The starting design was an 80-residue helical minibinder, modelled with its second, third and fourth helices against a largely nonpolar patch of helices and loops on a bacterial heme-binding protein. All structures and outcomes described here were predicted by computation, and none was measured.

Target sequence: MPELTLEYANHLIATGISAAEAEGMKAVFAIVDTGANLVAFARMDDAWLASNELAIAKARTSVIFQAPTAALAAPIEIGKPALHFDHVHSPGLLLVGGGVPLLDTDGTLIGGLGASGGSPDQDDALARAASS

Starting binder sequence: SEYDRLARAFPPPAYAMKLLVRYGLRSGMSADEVHAYVDAVVDGIARAGVRLADQYRQLARALKEEFGSREELRAYFMNN

Here is the predicted structure of the unmutated complex.
């Protein structure tokens, strides 16, 4: 069992913070286990306060769907304004970029990571960079 | 039913599917809109190369074939 230890989670968050700094972003990062329970959390100084809940929701959503949350943002349909918008579902799902499942080397789910602080595309890039 | 069989075979994608359908119904979507929404999400999952993509596709297909009305969707998904 590769496992989601606090040490590993903190390493991923540190990687994400470095990526955000390189882009001039202020972001929040959250890591949850396979039960979608919070394991680690960090808010960069001056990050937008609402990003706290968004990062956590994205991490949880990636575990529940076992898919990147960017993949869950349905494409805009012709003739219908199917908005790419933030879906905050009860119980706290968010189908917008910035969440990624964390997998071990065998491809087995070990948790989820969420990032929030910019546009959905920026957040998705941060989440992928942090979990790489 | 075939959806029931698939849901028992693929519990994590089935749970995710339930959340998508419930969201659509609470948002006021018609049955056709729910099916289109689910199909769009499942297409995104498949394009992302997600390991479970085939399970999502099977569930989405069965969903559309078996639940043609908003009443049928509500009866199954809002009560389970």
């Amino acid at each position: 069992m590769p496992e989601l230890t606090l040490e590993y989670a903190n390493h991923l968050i540190a990687t994400g913070i470095s990526a955000a700094e390189a882009e001039g972003m202020k972001a929040v990062f959250a890591i949850v286990d396979t039960g979608a329970n919070l394991v680690a959390f960090a808010r960069m100084d001056d990050a937008w306060l609402a990003s706290n809940e968004l990062a956590i929701a994205k991490a949880r959503t990636s575990v529940i769907f076992q898919a990147p949350t960017a993949a869950l943002a349905a494409p805009i349909e012709i003739g219908k304004p199917a908005l790419h918008f933030d879906h905050v579902h009860s119980p706290g799902l968010l189908l917008v970029g910035g969440g990624v499942p964390l997998l071990d080397t065998d491809g087995t789910l070990i948790g989820g990571l969420g990032a929030s602080g910019g546009s959905p595309d920026q957040d998705d890039a941060l989440a992928r960079a942090a979990s790489s | 039913s075939e959806y029931d069989r698939l849901a028992r075979a693929f519990p994590p994608p089935a749970y995710a599917m339930k959340l998508l359908v419930r969201y659509g119904l609470r948002s006021g979507m018609s049955a056709d809109e729910v099916h289109a929404y689910v199909d769009a999400v499942v297409d995104g999952i498949a394009r992302a190369g997600v390991r479970l993509a085939d399970q999502y596709r099977q569930l989405a297909r069965a969903l559309k074939e078996e639940f043609g009305s908003r009443e049928e969707l509500r009866a199954y998904f809002m009560n389970n």

From the binder's second helix, Tyr15 lay against target Ile64, Ala16 and Leu20 against Phe65, Leu19 against Leu93, and Tyr23 against His87 and His89. The third helix set Ala40 on target Pro75 and Ile45 on Leu72. In the following loop, Val50 and Leu52 met target Ala67 and Gln66, while Arg51 hydrogen-bonded to the backbone of target Gly107. Tyr56, on the fourth helix, leaned on target Phe65 and hydrogen-bonded to its backbone.

The first step combined the binder mutations Y15L and Y56V, replacing the tyrosines on target Ile64 and Phe65. Predicted affinity fell far below that of the starting design, and the variant could not be placed reliably on the target. Smaller aliphatic side chains probably covered less surface, and valine could not supply the hydrogen bond of Tyr56, but the two effects could not be separated.

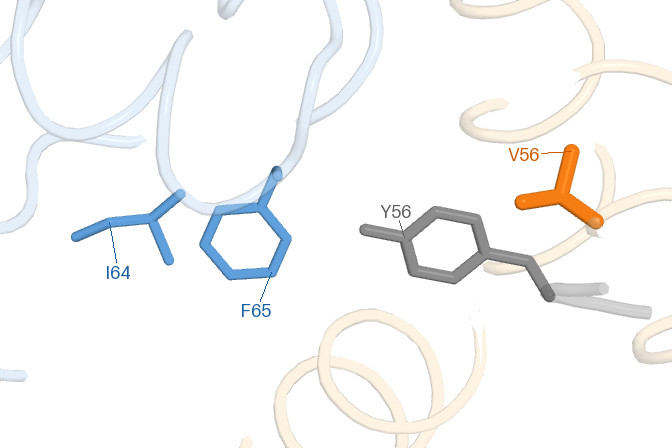
Y56V beside target Ile64 and Phe65, with the old side chain in gray, the new one in orange and target residues in blue. Each close-up shows one of several predicted models, with close polar atoms joined by dashes; the text counts only contacts that most of the models share.

The second step paired L19D, at the leucine touching target Leu93, with Y56F, which removed the hydroxyl from the ring on target Phe65. In terms of modelled binding, this was a large setback, and no dependable arrangement emerged. Burying a carboxylate against a leucine is costly and may have compounded the loss of a hydrogen bond.

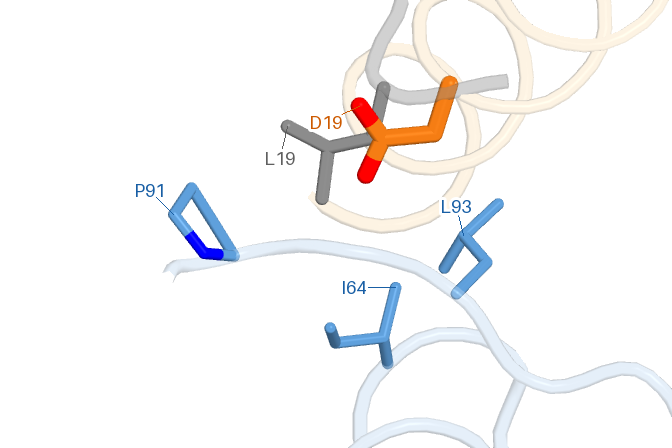
L19D with target Ile64, Pro91 and Leu93.

L20I exchanged the leucine resting on target Phe65 for its isomer. The variant was predicted to be a weaker binder than the starting design, and its position was uncertain. Isoleucine is about as hydrophobic as leucine but branches closer to the backbone, so shape was the likely difficulty.

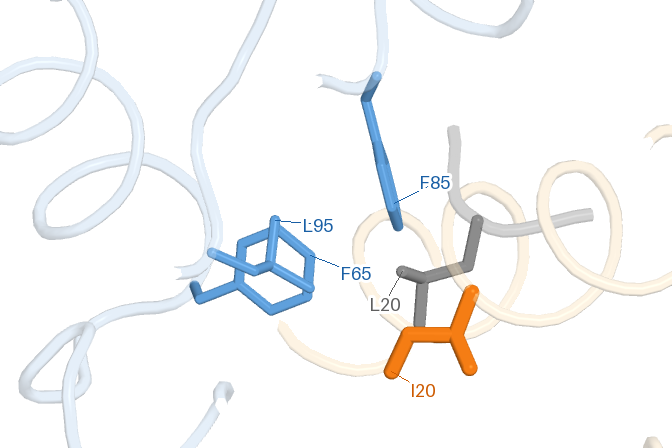
L20I among target Phe65, Phe85 and Leu95.

V41I and G44N came together on the third helix, where Val41 only grazed target Ala71, Leu72 and Ala74, and Gly44 scarcely reached Ala71. The variant was computed to engage the target about as strongly as the starting design, and was not kept. The binder shifted: Ile41 settled on target Leu72, and Asn44 touched Ala71 and hydrogen-bonded to its backbone. Binder Leu19 and Ala48 also reached target Phe65 and Pro68, while Tyr23 left target His89. The added contacts did not explain the unchanged result.

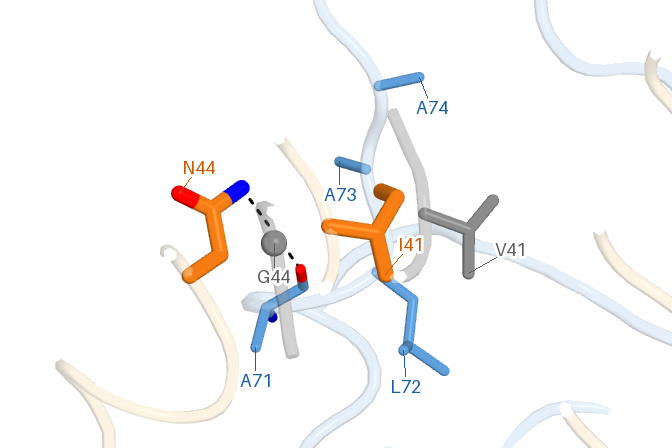
V41I and G44N alongside target Ala71, Leu72, Ala73 and Ala74.

V50L lengthened the loop residue that sat on target Ala67. The predicted effect on binding was strongly unfavorable. No trustworthy structure resulted, but a loop lying close to the target may have had no room for an extra carbon.

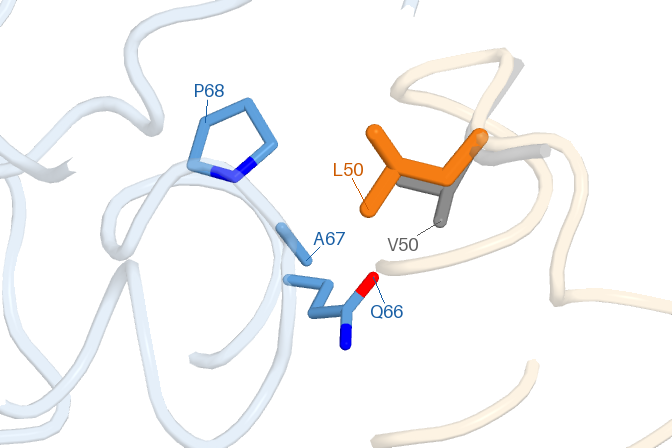
V50L, laid onto the earlier design's pose, with target Gln66, Ala67 and Pro68.

A16L enlarged the second-helix alanine facing target Phe65. Expected binding dropped sharply, and the model found no convincing fit. A methyl group lets a helix approach an aromatic ring closely, and leucine probably held the two surfaces apart.

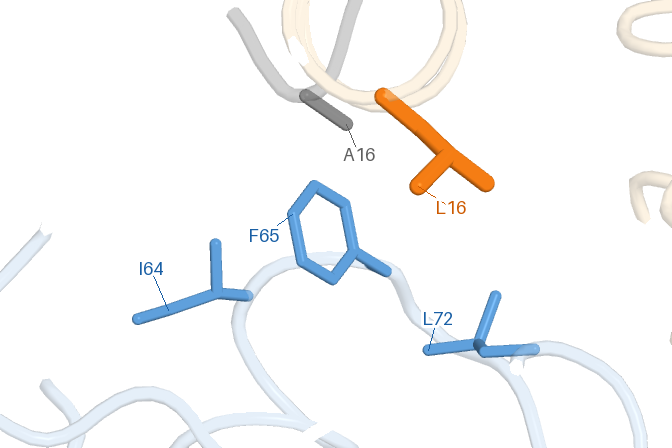
A16L near target Ile64, Phe65 and Leu72.

The next step introduced two methionines, Y15M at the contact with target Ile64 and R47M at a third-helix position with no lasting target contact. With these mutations, predicted affinity decreased greatly, and neither new side chain could be located with confidence. Loss of the tyrosine ring was a plausible cause, although an indirect role for Arg47 could not be excluded.

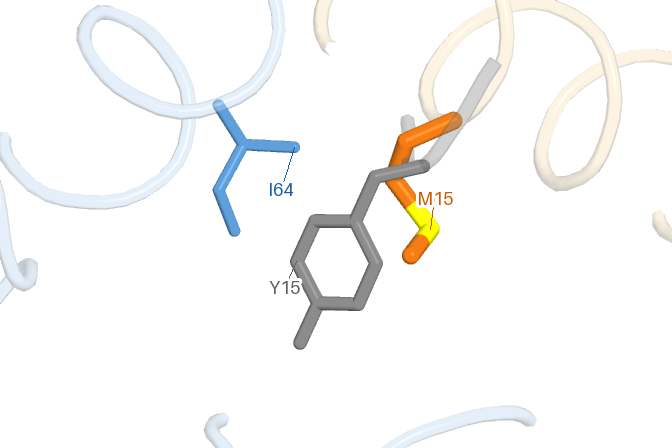
Y15M next to target Ile64.

I45M and L52N changed the residues lying on target Leu72 and Gln66, respectively. For computed binding, the pair was a move backward, leaving the starting design as the best design so far. The new contacts were unresolved. Polar asparagine may have replaced leucine's packing poorly, but neither mutation was tested alone.

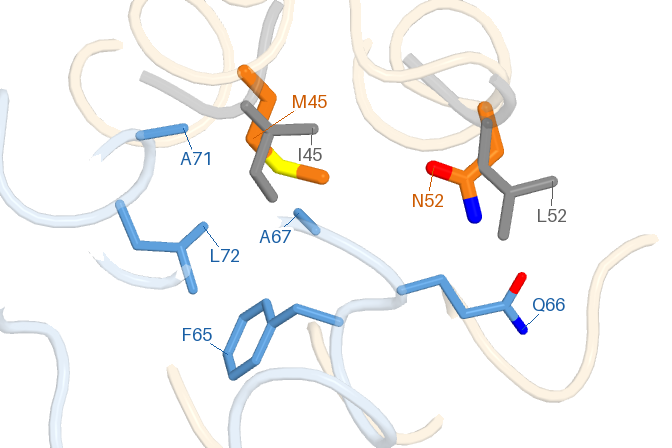
I45M and L52N with target Phe65, Gln66, Ala67, Ala71 and Leu72.

Y56F was then made by itself, keeping the ring that met target Phe65 and deleting the hydroxyl. This variant was a weaker binder in the prediction, with no well-defined placement. The hydrogen bond to the target backbone therefore seemed to matter. The penalty was smaller than when L19D accompanied Y56F, suggesting that the aspartate had done harm of its own.

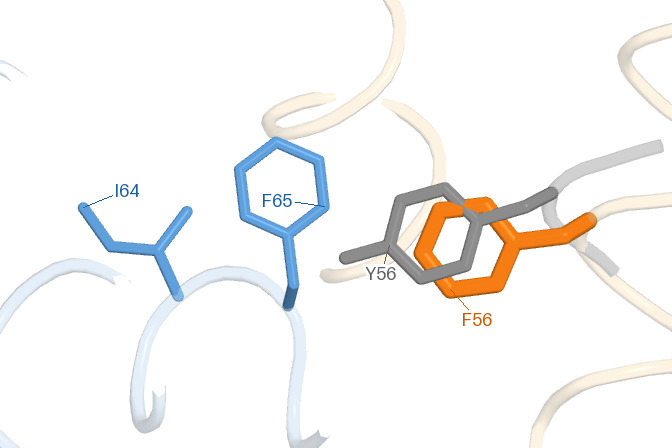
Y56F beside target Ile64 and Phe65.

Y37L replaced a third-helix tyrosine that only brushed target His87, His89 and Leu95. The variant was predicted to engage the target more strongly and became the best design so far. Leu37 rested on target Pro75, while binder Leu20 lost its contact with Phe65 and Tyr23 its contact with His89. A compact side chain that seated well was apparently worth more than a large ring with marginal contacts.

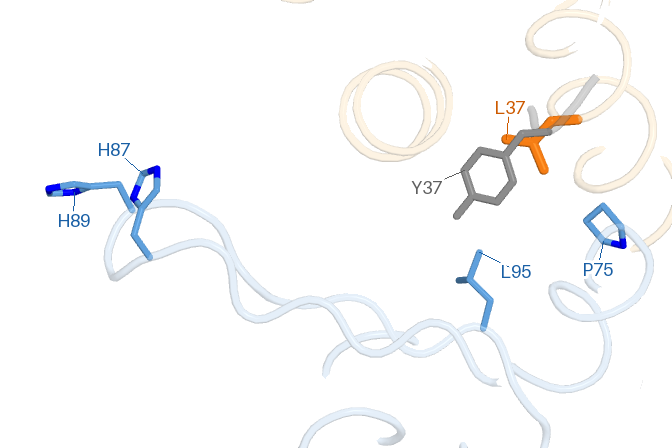
Y37L amid target Pro75, His87, His89 and Leu95.

With Leu37 in place, I45M was combined with A48S. Ile45 had lain on target Leu72, and Ala48 had been at the fringe of Ala71. The computed effect on binding was favorable, and both mutations were carried forward. The binder shifted, Met45 spanned target Ala67 and Leu72, Ser48 still hardly touched Ala71, and Arg51 gave up its bond to target Gly107. Methionine's flexible reach may have helped, though the credit belonged to the pair. Its earlier, opposite result had come with L52N and without Leu37.

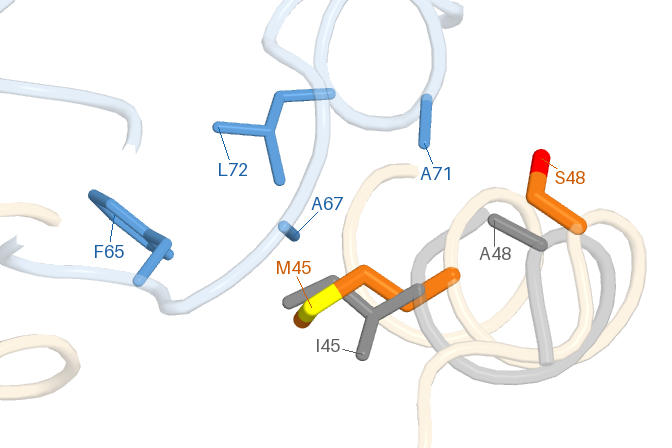
I45M and A48S with target Phe65, Ala67, Ala71 and Leu72.

Y23Q altered a second-helix tyrosine that by then only skimmed target Pro81, Ala82 and His84. Predicted binding rose greatly, and the mutation was kept. Gln23 hydrogen-bonded to the backbones of target Leu83 and Leu93 and nestled against both residues. Binder Leu20 gained contact with Leu93 and Leu37 with Leu83, while Tyr15 left target Ile64 and Met45 left Ala67. A slender side chain whose amide can both donate and accept hydrogen bonds probably suited these backbone groups set among nonpolar residues.

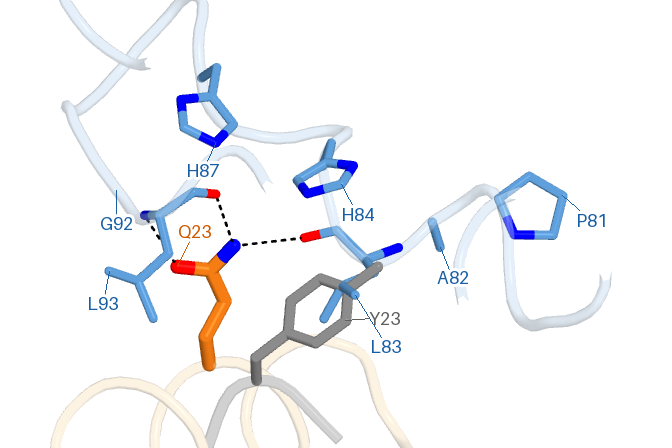
Y23Q with target Pro81, Ala82, Leu83, His84 and Leu93.

Q23W put an indole in place of the amide bridging target Leu83 and Leu93. Affinity was predicted to decrease relative to the best design so far. Trp23 lay against target Leu83 and His87 but made neither backbone bond. Binder Tyr15 regained Ile64, whereas Leu20 and Leu37 lost contacts with target Phe65 and Leu83. As with tyrosine, aromatic bulk seemed a poor substitute for well-placed hydrogen bonds.

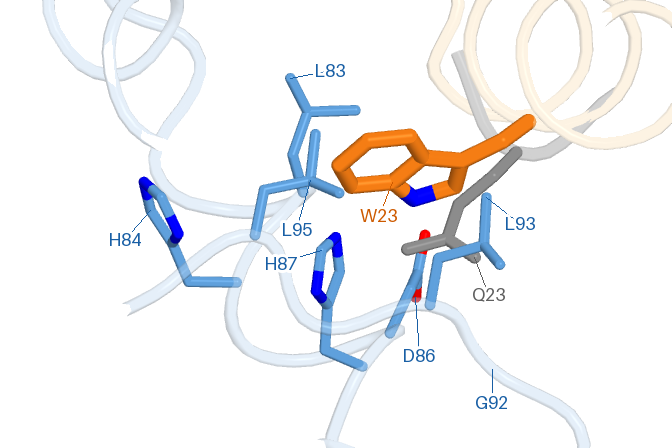
Q23W with target Leu83, His84, His87 and Leu93.

L19I and E33D were applied to the Gln23 design, in which Leu19 touched target Ile64 and Leu93, and Glu33, on the third helix, formed a salt bridge with target Lys80. In modelled binding, the pair lost ground. Ile19 kept only Leu93, and Asp33 lost the salt bridge and merely grazed target Ile78, although Tyr15 returned to Ile64. Both mutations preserved chemical character while altering reach, and either could have been responsible.

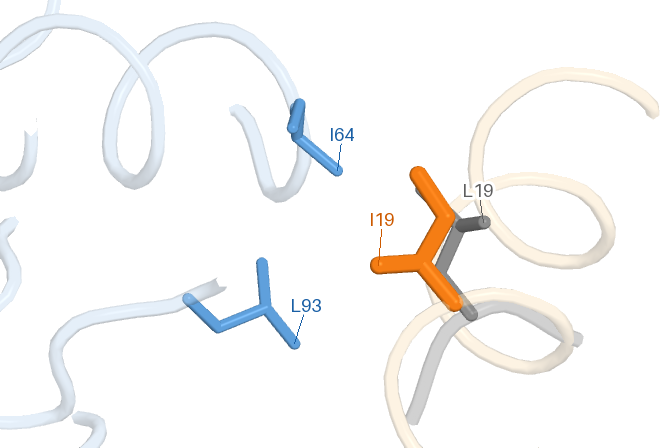
L19I with target Ile64 and Leu93.

A16L and Y56F were next tried together, with Ala16 now against both target Ile64 and Phe65, and Tyr56 still bonded to the Phe65 backbone. The variant was expected to be a much weaker binder than the best design so far and had no reliable placement. Each mutation had been harmful alone, and the gains elsewhere evidently could not absorb the combination.

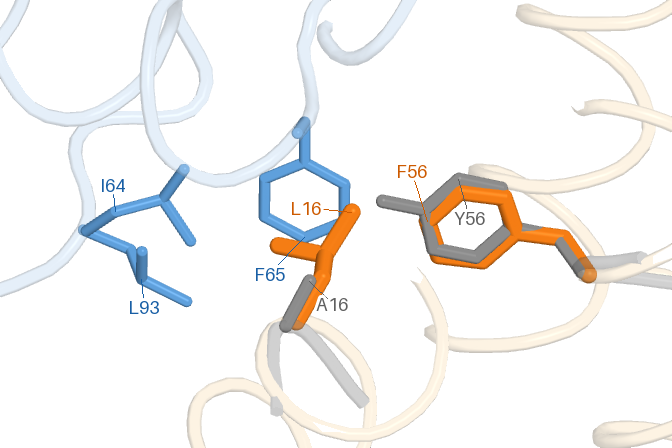
A16L and Y56F, laid onto the earlier design's pose, with target Ile64, Phe65 and Leu93.

A16G removed the methyl group on target Ile64 and Phe65, while V41I enlarged a valine that now rested on target Leu72. The variant was computed to engage the target far less strongly than the best design so far. Ile41 retained Leu72, but Gly16 scarcely reached its partners, and both the Glu33 salt bridge and the Tyr56 hydrogen bond disappeared. Glycine was the likelier cause, since it removes packing and tends to destabilize helices, but it was not tested alone.

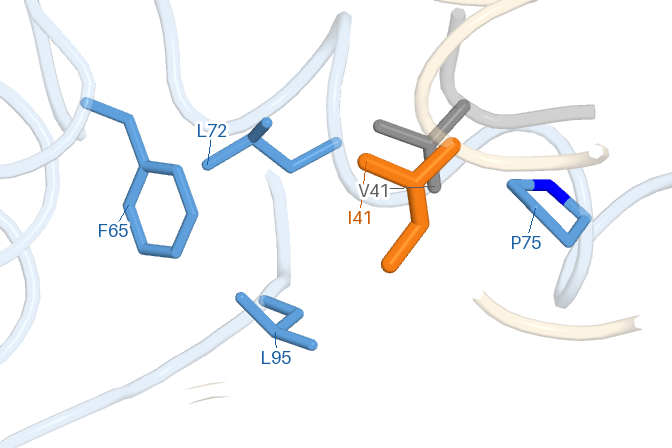
V41I among target Phe65, Leu72, Pro75 and Leu95.

A16I placed a branched side chain at the same alanine contact with target Ile64 and Phe65. Its predicted effect on binding was severely unfavorable, and the complex could not be modelled with confidence. Together with the leucine and glycine variants, this suggested a space fitted to about one methyl group.

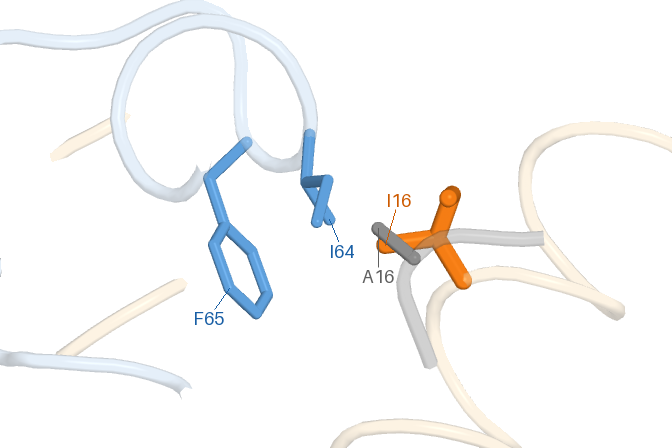
A16I beside target Ile64 and Phe65.

The best design overall carried Y23Q, Y37L, I45M and A48S. It was predicted to bind far better than the starting design, and its interface was modelled with confidence.

Final binder sequence: SEYDRLARAFPPPAYAMKLLVRQGLRSGMSADEVHALVDAVVDGMARSGVRLADQYRQLARALKEEFGSREELRAYFMNN

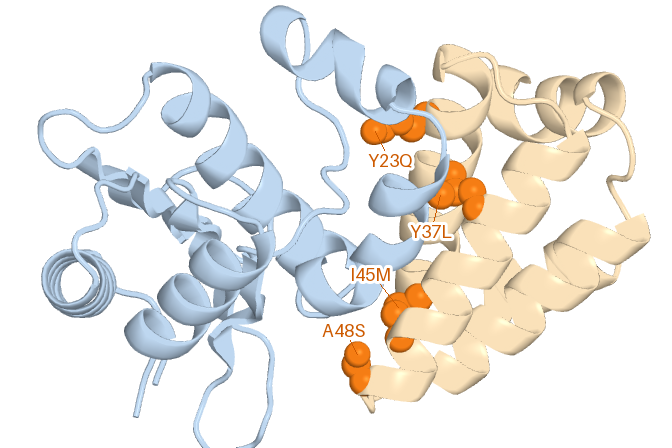
The final complex, with the target in pale blue, the binder in pale orange and side chains that differ from the start as orange spheres.

For this target, the predictions favored a closely fitted nonpolar face secured by hydrogen bonds to the target backbone. On the binder's second helix, that meant alanine at 16 and leucines at 19 and 20, covering target Ile64, Phe65 and Leu93. On the third, it meant medium-sized hydrophobic residues: Leu37 on target Leu83, Val41 on Leu72, and Met45 on Phe65 and Leu72. Binder Ser48, Val50 and Leu52 extended the surface over target Ala71, Ala67 and Gln66.

The favored polar anchors were binder Gln23, bonded to the backbones of Leu83 and Leu93, and Tyr56, bonded to that of Phe65. At the edges, target Lys80 met binder Glu33, Met29 and the Gly28 backbone, and Arg51 bonded to target Gln66. The predictions argued against bulk at binder positions 16 and 50, large aromatic rings at 23 and 37, isoleucine at 20 and loss of the hydroxyl at 56. On the less certain evidence of paired mutations, they also disfavored glycine at 16, aspartate or isoleucine at 19, a shorter acid at 33, asparagine at 52 and replacement of Tyr15.